Designing a minibinder against a PemK/MazF family toxin

The surface that the binder covers is made mostly of strands and loops, where a tryptophan and several other hydrophobic side chains lie among lysines and arginines. It belongs to the target, a PemK/MazF family toxin from a type II toxin-antitoxin system.

Target sequence: MKKKDKDKRYCRGDLVWVDLGHHFEKHVQAGRRLCLIVSTDKGNNTVFTVMPGTSKLEKADFPVHVTVRKYDTKGGMAKTTVFMAEQLVTVDRQDILMKVGCVNKDSGVMEKINSVIKRQLEIE

The minibinder has 70 residues and meets this surface with two helices, the first rich in glutamate.

Starting binder sequence: QEEEEEEEEEEEAFEEMMKEMEEQFLEYLKNGGKGSGFDPENEYQVNMIEFLLKNNPEFAKKVAKILASQ

Predicted structure:
């Protein structure tokens, strides 16, 4: 059935569309969402920690959010996107719909992502 | 309510992206690989087309029709 999908490797810094499902009367992000993979590449290839994004730029003014622009990425990210550390979520590989890009290593974005994750989780 | 609006906007963004890719790919096929925004060496665009072929029967029918006419 889906045996070939387990051979694809998704890596930290990848931009993926994920089906987060529906959450009735909840304040967590849901639906199909552009997400940034933030879990370690040293882990398994079956579950991932992702940071969901929004194109609502008014969300940029939060201390645990990071704005990522197209030129900070490779691929098909269509809009400037704000990734939200308070929305970190574990997803199954099966919920990843497709990889559409990645953060450029030289952009400094992943350093900012690390900082807001540490802030959200109160890690030094 | 605000989260529902955000979810709806991101669903629209997903659909808009996929519709644009659909149009570019169909034009690519109709023009024999010329004059289109589709790049078959772009792994991300290929990923989108693979998703569309698996999940959009109307798109798959359009692709098949164009290929059969050539």
């Amino acid at each position: 059935m889906k045996k070939k999908d387990k051979d694809k490797r998704y890596c930290r810094g990848d931009l993926v569309w994920v089906d987060l499902g529906h959450h009735f009367e909840k304040h967590v992000q849901a639906g199909r969402r552009l997400c940034l993979i933030v879990s370690t590449d040293k882990g398994n290839n079956t579950v991932f920690t992702v940071m969901p994004g929004t194109s609502k730029l008014e969300k940029a003014d939060f201390p645990v959010h990071v704005t990522v622009r197209k030129y900070d990425t490779k691929g098909g990210m269509a809009k400037t996107t704000v990734f939200m550390a308070e929305q970190l979520v574990t997803v199954d590989r099966q919920d990843i719909l497709m990889k559409v890009g990645c953060v450029n290593k030289d952009s400094g974005v992943m350093e900012k992502i690390n900082s807001v994750i540490k802030r959200q989780l109160e890690i030094e | 309510q605000e989260e529902e609006e955000e979810e709806e906007e991101e669903e629209e963004a997903f659909e808009e992206m996929m519709k644009e890719m659909e149009e570019q790919f169909l034009e690519y096929l109709k023009n024999g690989g010329k004059g289109s925004g589709f790049d078959p060496e772009n792994e991300y665009q290929v990923n989108m087309i693979e998703f569309l072929l698996k999940n959009n029967p109307e798109f798959a029918k359009k692709v098949a029709k164009i290929l059969a006419s050539q």

Every structure and outcome here is a computed prediction, and none comes from an experiment. Each round makes one swap in the template, meaning the best design so far, and is judged against it.

Problem: Would F to Q at position 14, in the binder's first helix, help or hurt the interaction with the target?

Solution: It is predicted to hurt badly, and the swap is dropped. The phenylalanine ring lies against target W17, R32, L97 and M98, whereas glutamine keeps only W17. A smaller, polar side chain probably cannot cover this largely hydrophobic patch.

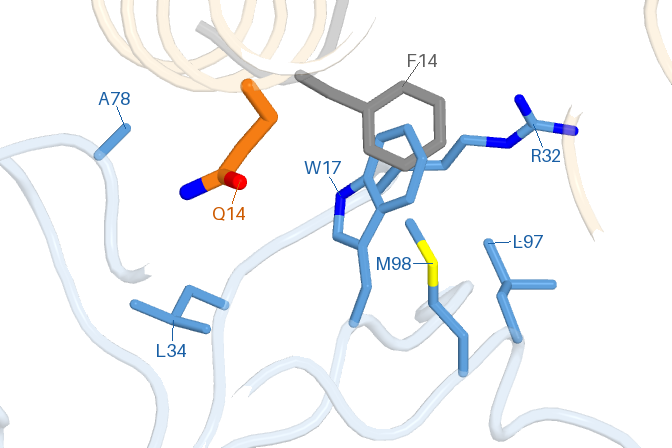
F to Q at binder position 14, with the old side chain in gray, the new one in orange and target residues, including W17, R32, L97 and M98, in blue. In every panel, a dashed line is a polar contact in that particular model; the text goes by what most predictions agree on, which may be fewer bonds.

Problem: Predict the consequence of E to S at position 9, in the first helix, for target engagement.

Solution: No real change is predicted, so the template keeps E9. Glutamate rests against target K56, while serine only grazes S55. The K56 contact appears dispensable at this position.

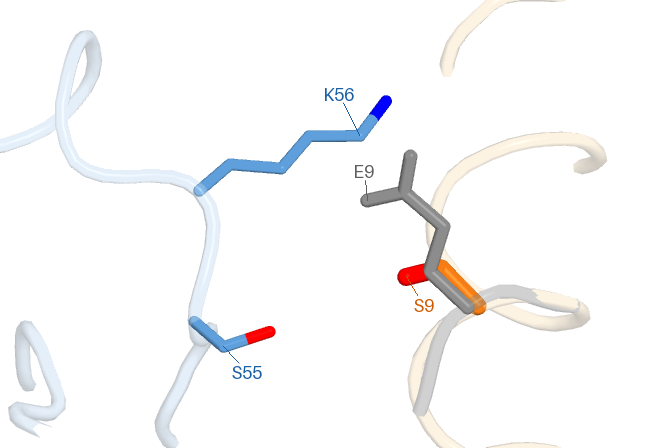
E to S at binder position 9, beside target S55 and K56.

Problem: Is M to Y at position 18, in the first helix, a gain, a loss or neutral for binding?

Solution: A predicted loss, and M18 stays. Methionine leans on target M98, but tyrosine finds no stable partner, and the salt bridge from binder E15 to target R32 also goes. A flexible chain may fit here more easily than a rigid ring.

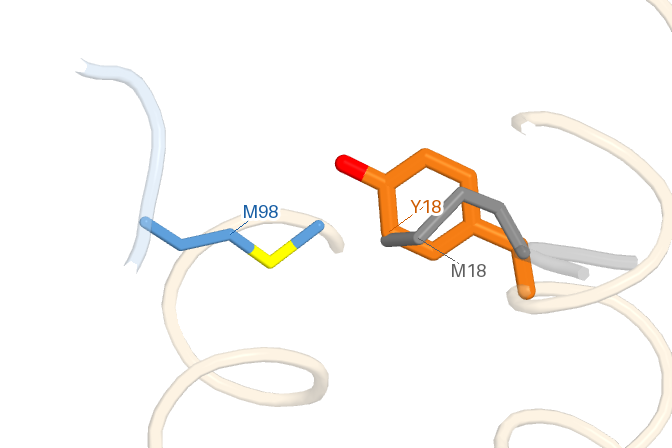
M to Y at binder position 18, beside target M98.

Problem: Is the variant with E to D at position 10, in the first helix, going to bind the target worse?

Solution: Yes, worse in the prediction, so it is set aside. Glutamate lies along target R33 and T54 and hydrogen bonds to the backbone and side chain of S55. Aspartate keeps those bonds and adds a salt bridge to R33, but leaves T54, while binder E7 loses hold of target G31. Being one carbon shorter may make for a poorer fit.

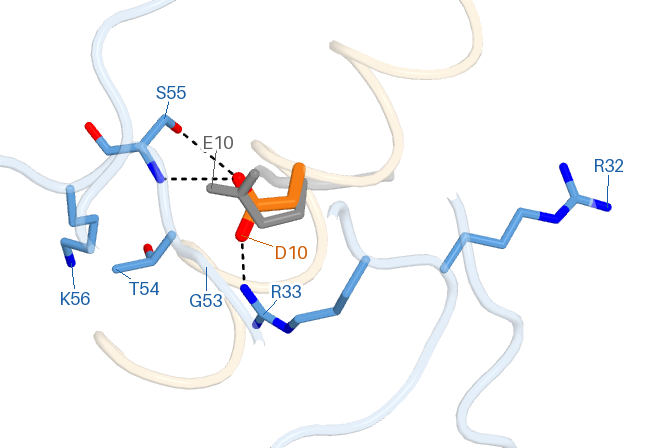
E to D at binder position 10, with target R33, T54 and S55.

Problem: Is binding lost with E to L at position 10?

Solution: Yes, predicted binding declines sharply, and E10 stays. Leucine still touches target R33 but gives up T54 and the hydrogen bonds to S55. Binder E6 also loses its close packing with target T54 and its salt bridge to K59. This site seems to need a polar tip, which leucine lacks.

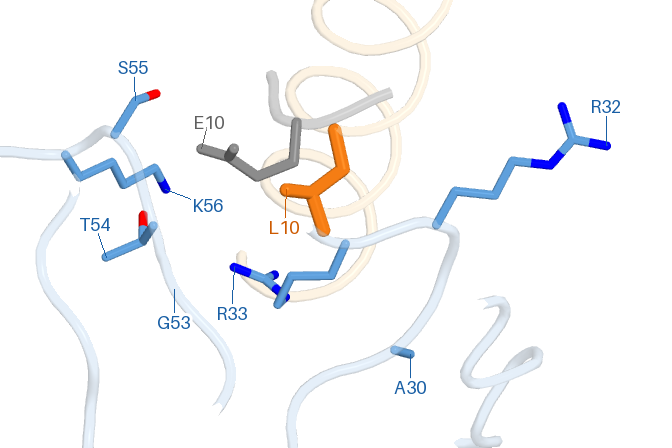
E to L at binder position 10, with target R33, T54 and S55.

Problem: Would E to D at position 15, in the first helix, help or hurt the interaction?

Solution: Neither, really, as modelled, and the template stands. Glutamate forms a salt bridge with target R32, which the shorter aspartate scarcely reaches. That charge pair seems to add little by itself.

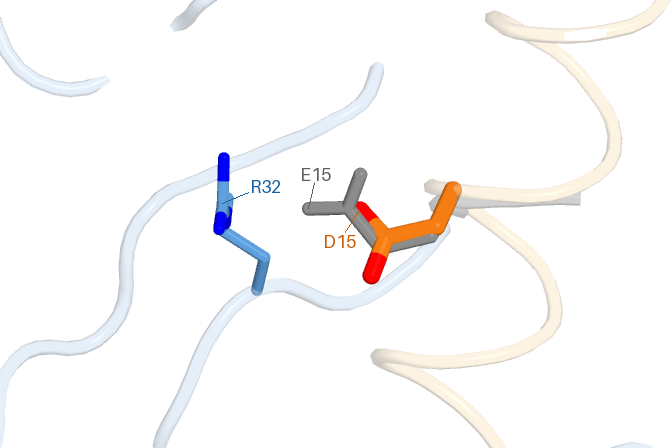
E to D at binder position 15, beside target R32.

Problem: What does E to Q at position 10 mean for target engagement?

Solution: Engagement is expected to stay much the same, so E10 remains. Glutamine keeps target R33, trading T54 and the S55 hydrogen bonds for contact with W17 and a hydrogen bond to the L34 backbone. The negative charge seems optional when a side chain of the same length finds another polar partner.

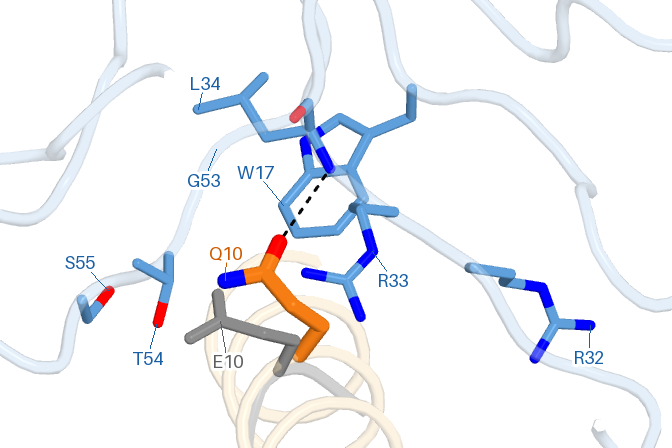
E to Q at binder position 10, with target W17, R33, L34 and S55.

Problem: Label F to R at position 14 as gain, loss or neutral with respect to binding.

Solution: A large predicted loss, and the swap is discarded. The variant cannot be placed on the target with confidence, so there are no new contacts to interpret. Plausibly, a positive charge is ill suited to the spot that phenylalanine fills between target R32 and the hydrophobic W17, L97 and M98.

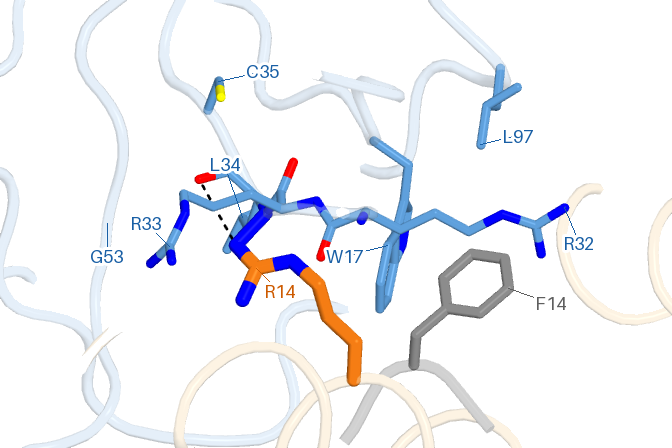
F to R at binder position 14, with target W17, R32 and L97.

Problem: Is the variant with N to D at position 42, in a binder loop, going to bind worse?

Solution: No, it is expected to bind about equally, and N42 is retained. Neither side chain makes lasting contact with the target, so the added charge has no obvious partner.

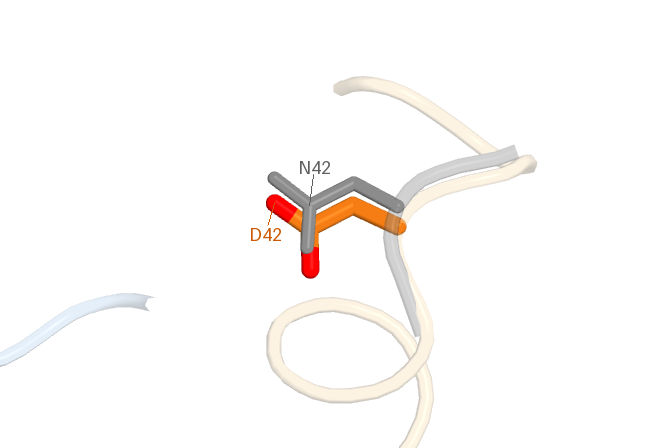
N to D at binder position 42, with no target residue near enough to be drawn.

Problem: Is binding lost with N to Y at position 47, in the second helix?

Solution: Yes, computed binding declines, and N47 stays. Asparagine hydrogen bonds to the backbone of target K99, whereas tyrosine merely rests against that residue. Binder E6 also loses its close packing with target T54. The ring's contact apparently does not repay the lost hydrogen bond.

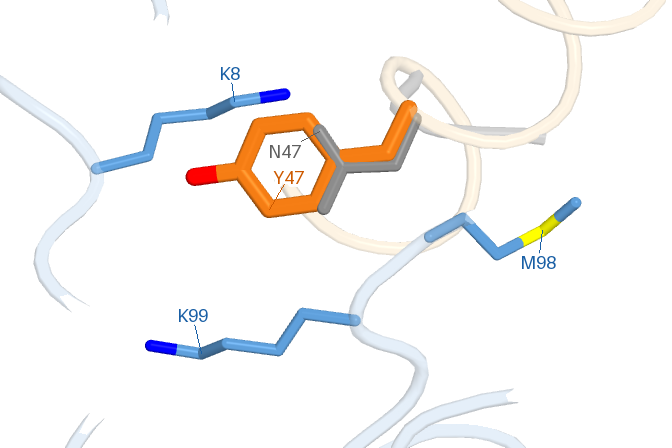
N to Y at binder position 47, with target K8, M98 and K99.

Problem: Would A to I at position 13, in the first helix, help or hurt the interaction?

Solution: It is predicted to help, and this variant becomes the template. Alanine only brushes target K79, while isoleucine settles against both K79 and W17. The larger hydrophobic side chain probably fills space between the tryptophan ring and the lysine.

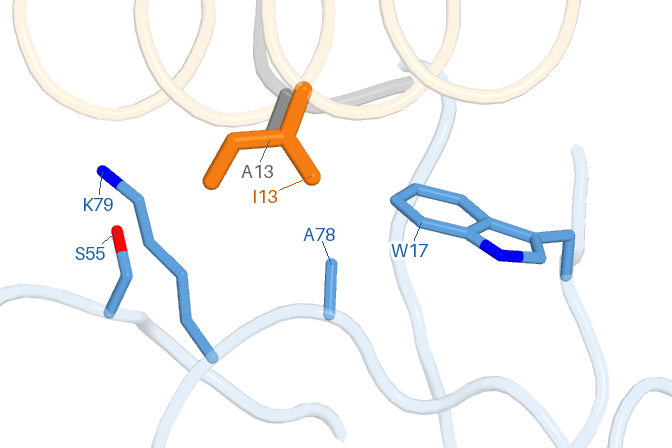
A to I at binder position 13, with target W17, S55, A78 and K79.

Problem: With I13 now in the binder, predict the consequence of E to Q at position 10.

Solution: Modelled engagement hardly changes, and the template keeps E10. Glutamine again stays beside target R33 and exchanges T54 and S55 for W17 and a hydrogen bond to the L34 backbone. The trade looks even with either neighbour at position 13.

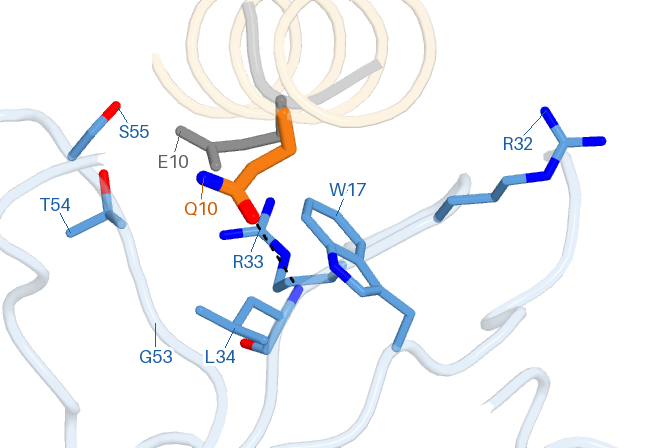
E to Q at binder position 10, among target W17, R33, L34, T54 and S55.

Problem: Does F to Y at position 51, in the second helix, count as gain, loss or neutral for binding?

Solution: Neutral in the prediction, so F51 stays. Both rings lie against target L97 and M98. The ring presumably does the work, and the added hydroxyl finds no hydrogen bond partner on the target.

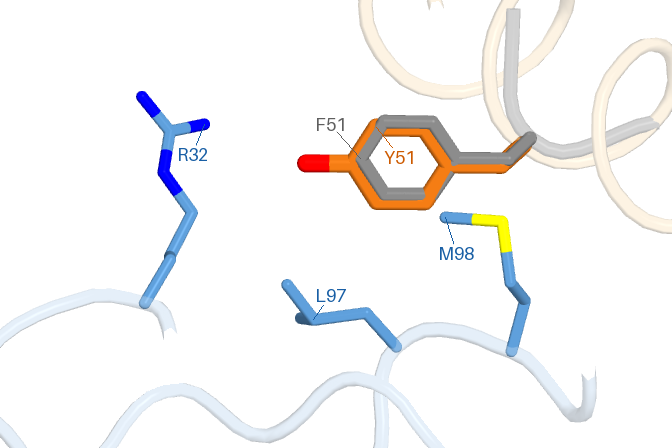
F to Y at binder position 51, with target R32, L97 and M98.

Problem: Is the variant with E to D at position 11, in the first helix, going to bind the target worse?

Solution: No, it is predicted to bind about equally, and E11 is kept. Aspartate sits less snugly against target R32, but keeps both the salt bridge and the hydrogen bond to its backbone. These polar links may matter more here than side chain length.

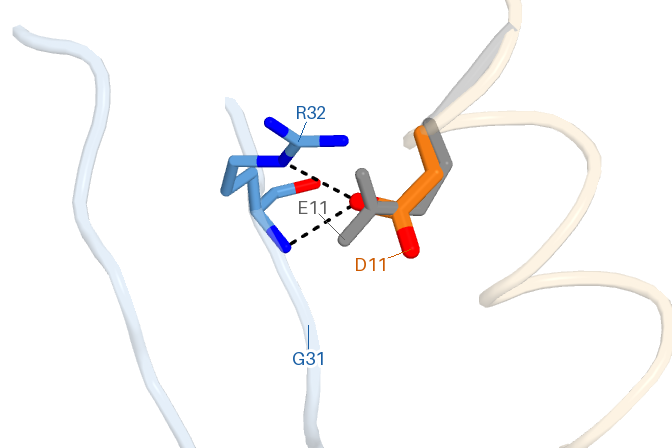
E to D at binder position 11, beside target G31 and R32.

Problem: Is binding lost with E to N at position 3, near the start of the first helix?

Solution: No, computed binding is preserved, and the template is unchanged. Glutamate rests on target H27, while asparagine instead hydrogen bonds to the backbone of target K26. Either one contact makes up for the other, or neither contributes much.

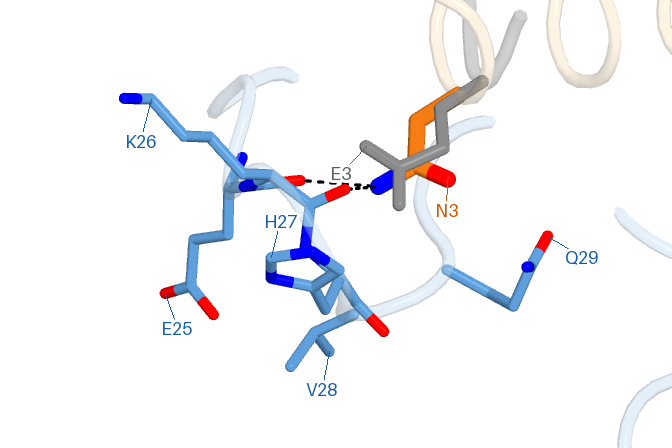
E to N at binder position 3, with target K26 and H27.

Problem: Would F to Y at position 14 help or hurt the interaction with the target?

Solution: Neither, as predicted, so F14 remains. Tyrosine keeps phenylalanine's contacts with target W17, R32 and L97. It gives up target M98, which binder N47 now touches. Set beside the glutamine and arginine variants, this suggests that an aromatic ring is what the position needs.

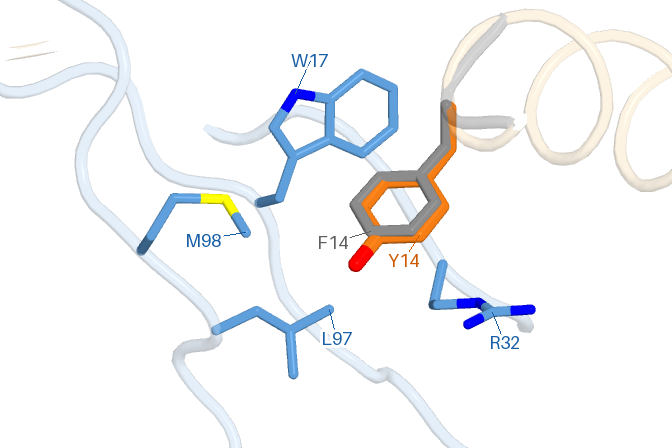
F to Y at binder position 14, with target W17, R32, L97 and M98.

Problem: What is the consequence of M to Q at position 17, in the first helix, for target engagement?

Solution: Stronger engagement is predicted, and the swap joins I13 in the template. Methionine simply leans on target W17, whereas glutamine hydrogen bonds to that tryptophan and to the backbone of target G76. Elsewhere, binder K54 gains a salt bridge to target D5, and binder N47 picks up contact with target M98 as binder F14 loses it. The amide probably helps by satisfying polar groups at the edge of the hydrophobic patch.

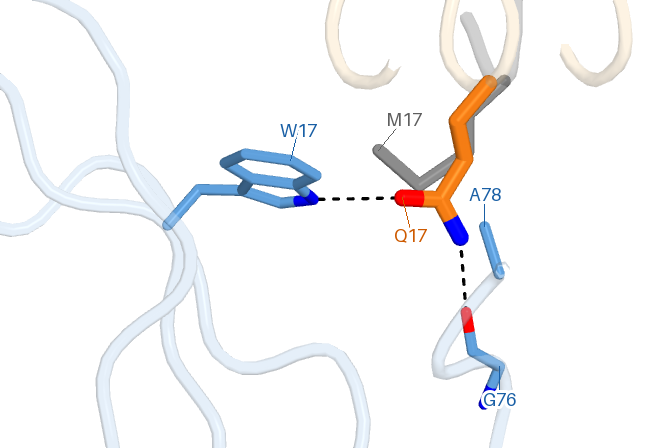
M to Q at binder position 17, with target W17, G76 and A78.

Problem: Is E to Y at position 10 a gain, a loss or neutral with respect to binding?

Solution: A predicted loss, and E10 stays. Tyrosine keeps target R33, T54 and the hydrogen bond to the S55 backbone, and also reaches W17 and G53, but it loses the bond to the S55 side chain. Since glutamine does without that bond at no predicted cost, the contacts do not fully explain the result. The ring may be too bulky for this site.

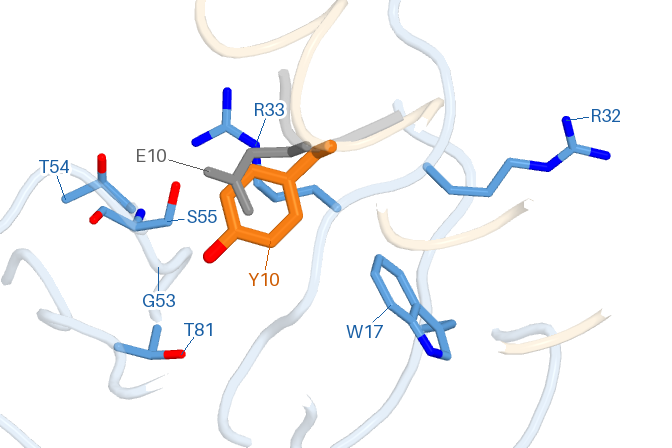
E to Y at binder position 10, with target W17, R33, G53, T54 and S55.

The best design overall carries A to I at position 13 and M to Q at position 17. It is predicted to bind far better than the starting design, and its interface is modelled with confidence.

Final binder sequence: QEEEEEEEEEEEIFEEQMKEMEEQFLEYLKNGGKGSGFDPENEYQVNMIEFLLKNNPEFAKKVAKILASQ

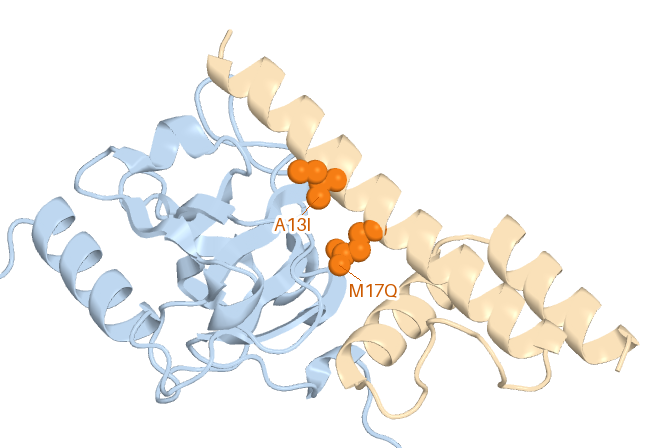
The whole final complex, with the target in pale blue, the binder in pale orange and the changed binder side chains, I13 and Q17, as orange spheres.

The predictions favor a binder that gathers around target W17. That means an aromatic ring at binder position 14, either phenylalanine or tyrosine, a larger hydrophobic side chain such as isoleucine at 13, and a hydrogen bonding amide at 17. Position 10 does best with the length and polar tip of glutamate or glutamine. Along the target strand from L97 to K99, the models favor methionine at binder position 18 and asparagine at 47, and accept either phenylalanine or tyrosine at 51. Binder E6, Y44 and M48 also sit in the interface, but no swap tests them.

The substitutions tried at binder positions 3, 9, 11, 15 and 42 make little predicted difference. The choices to avoid, by these predictions, are above all glutamine or arginine at 14 and leucine at 10, followed by aspartate at 10 and tyrosine at 10, 18 or 47.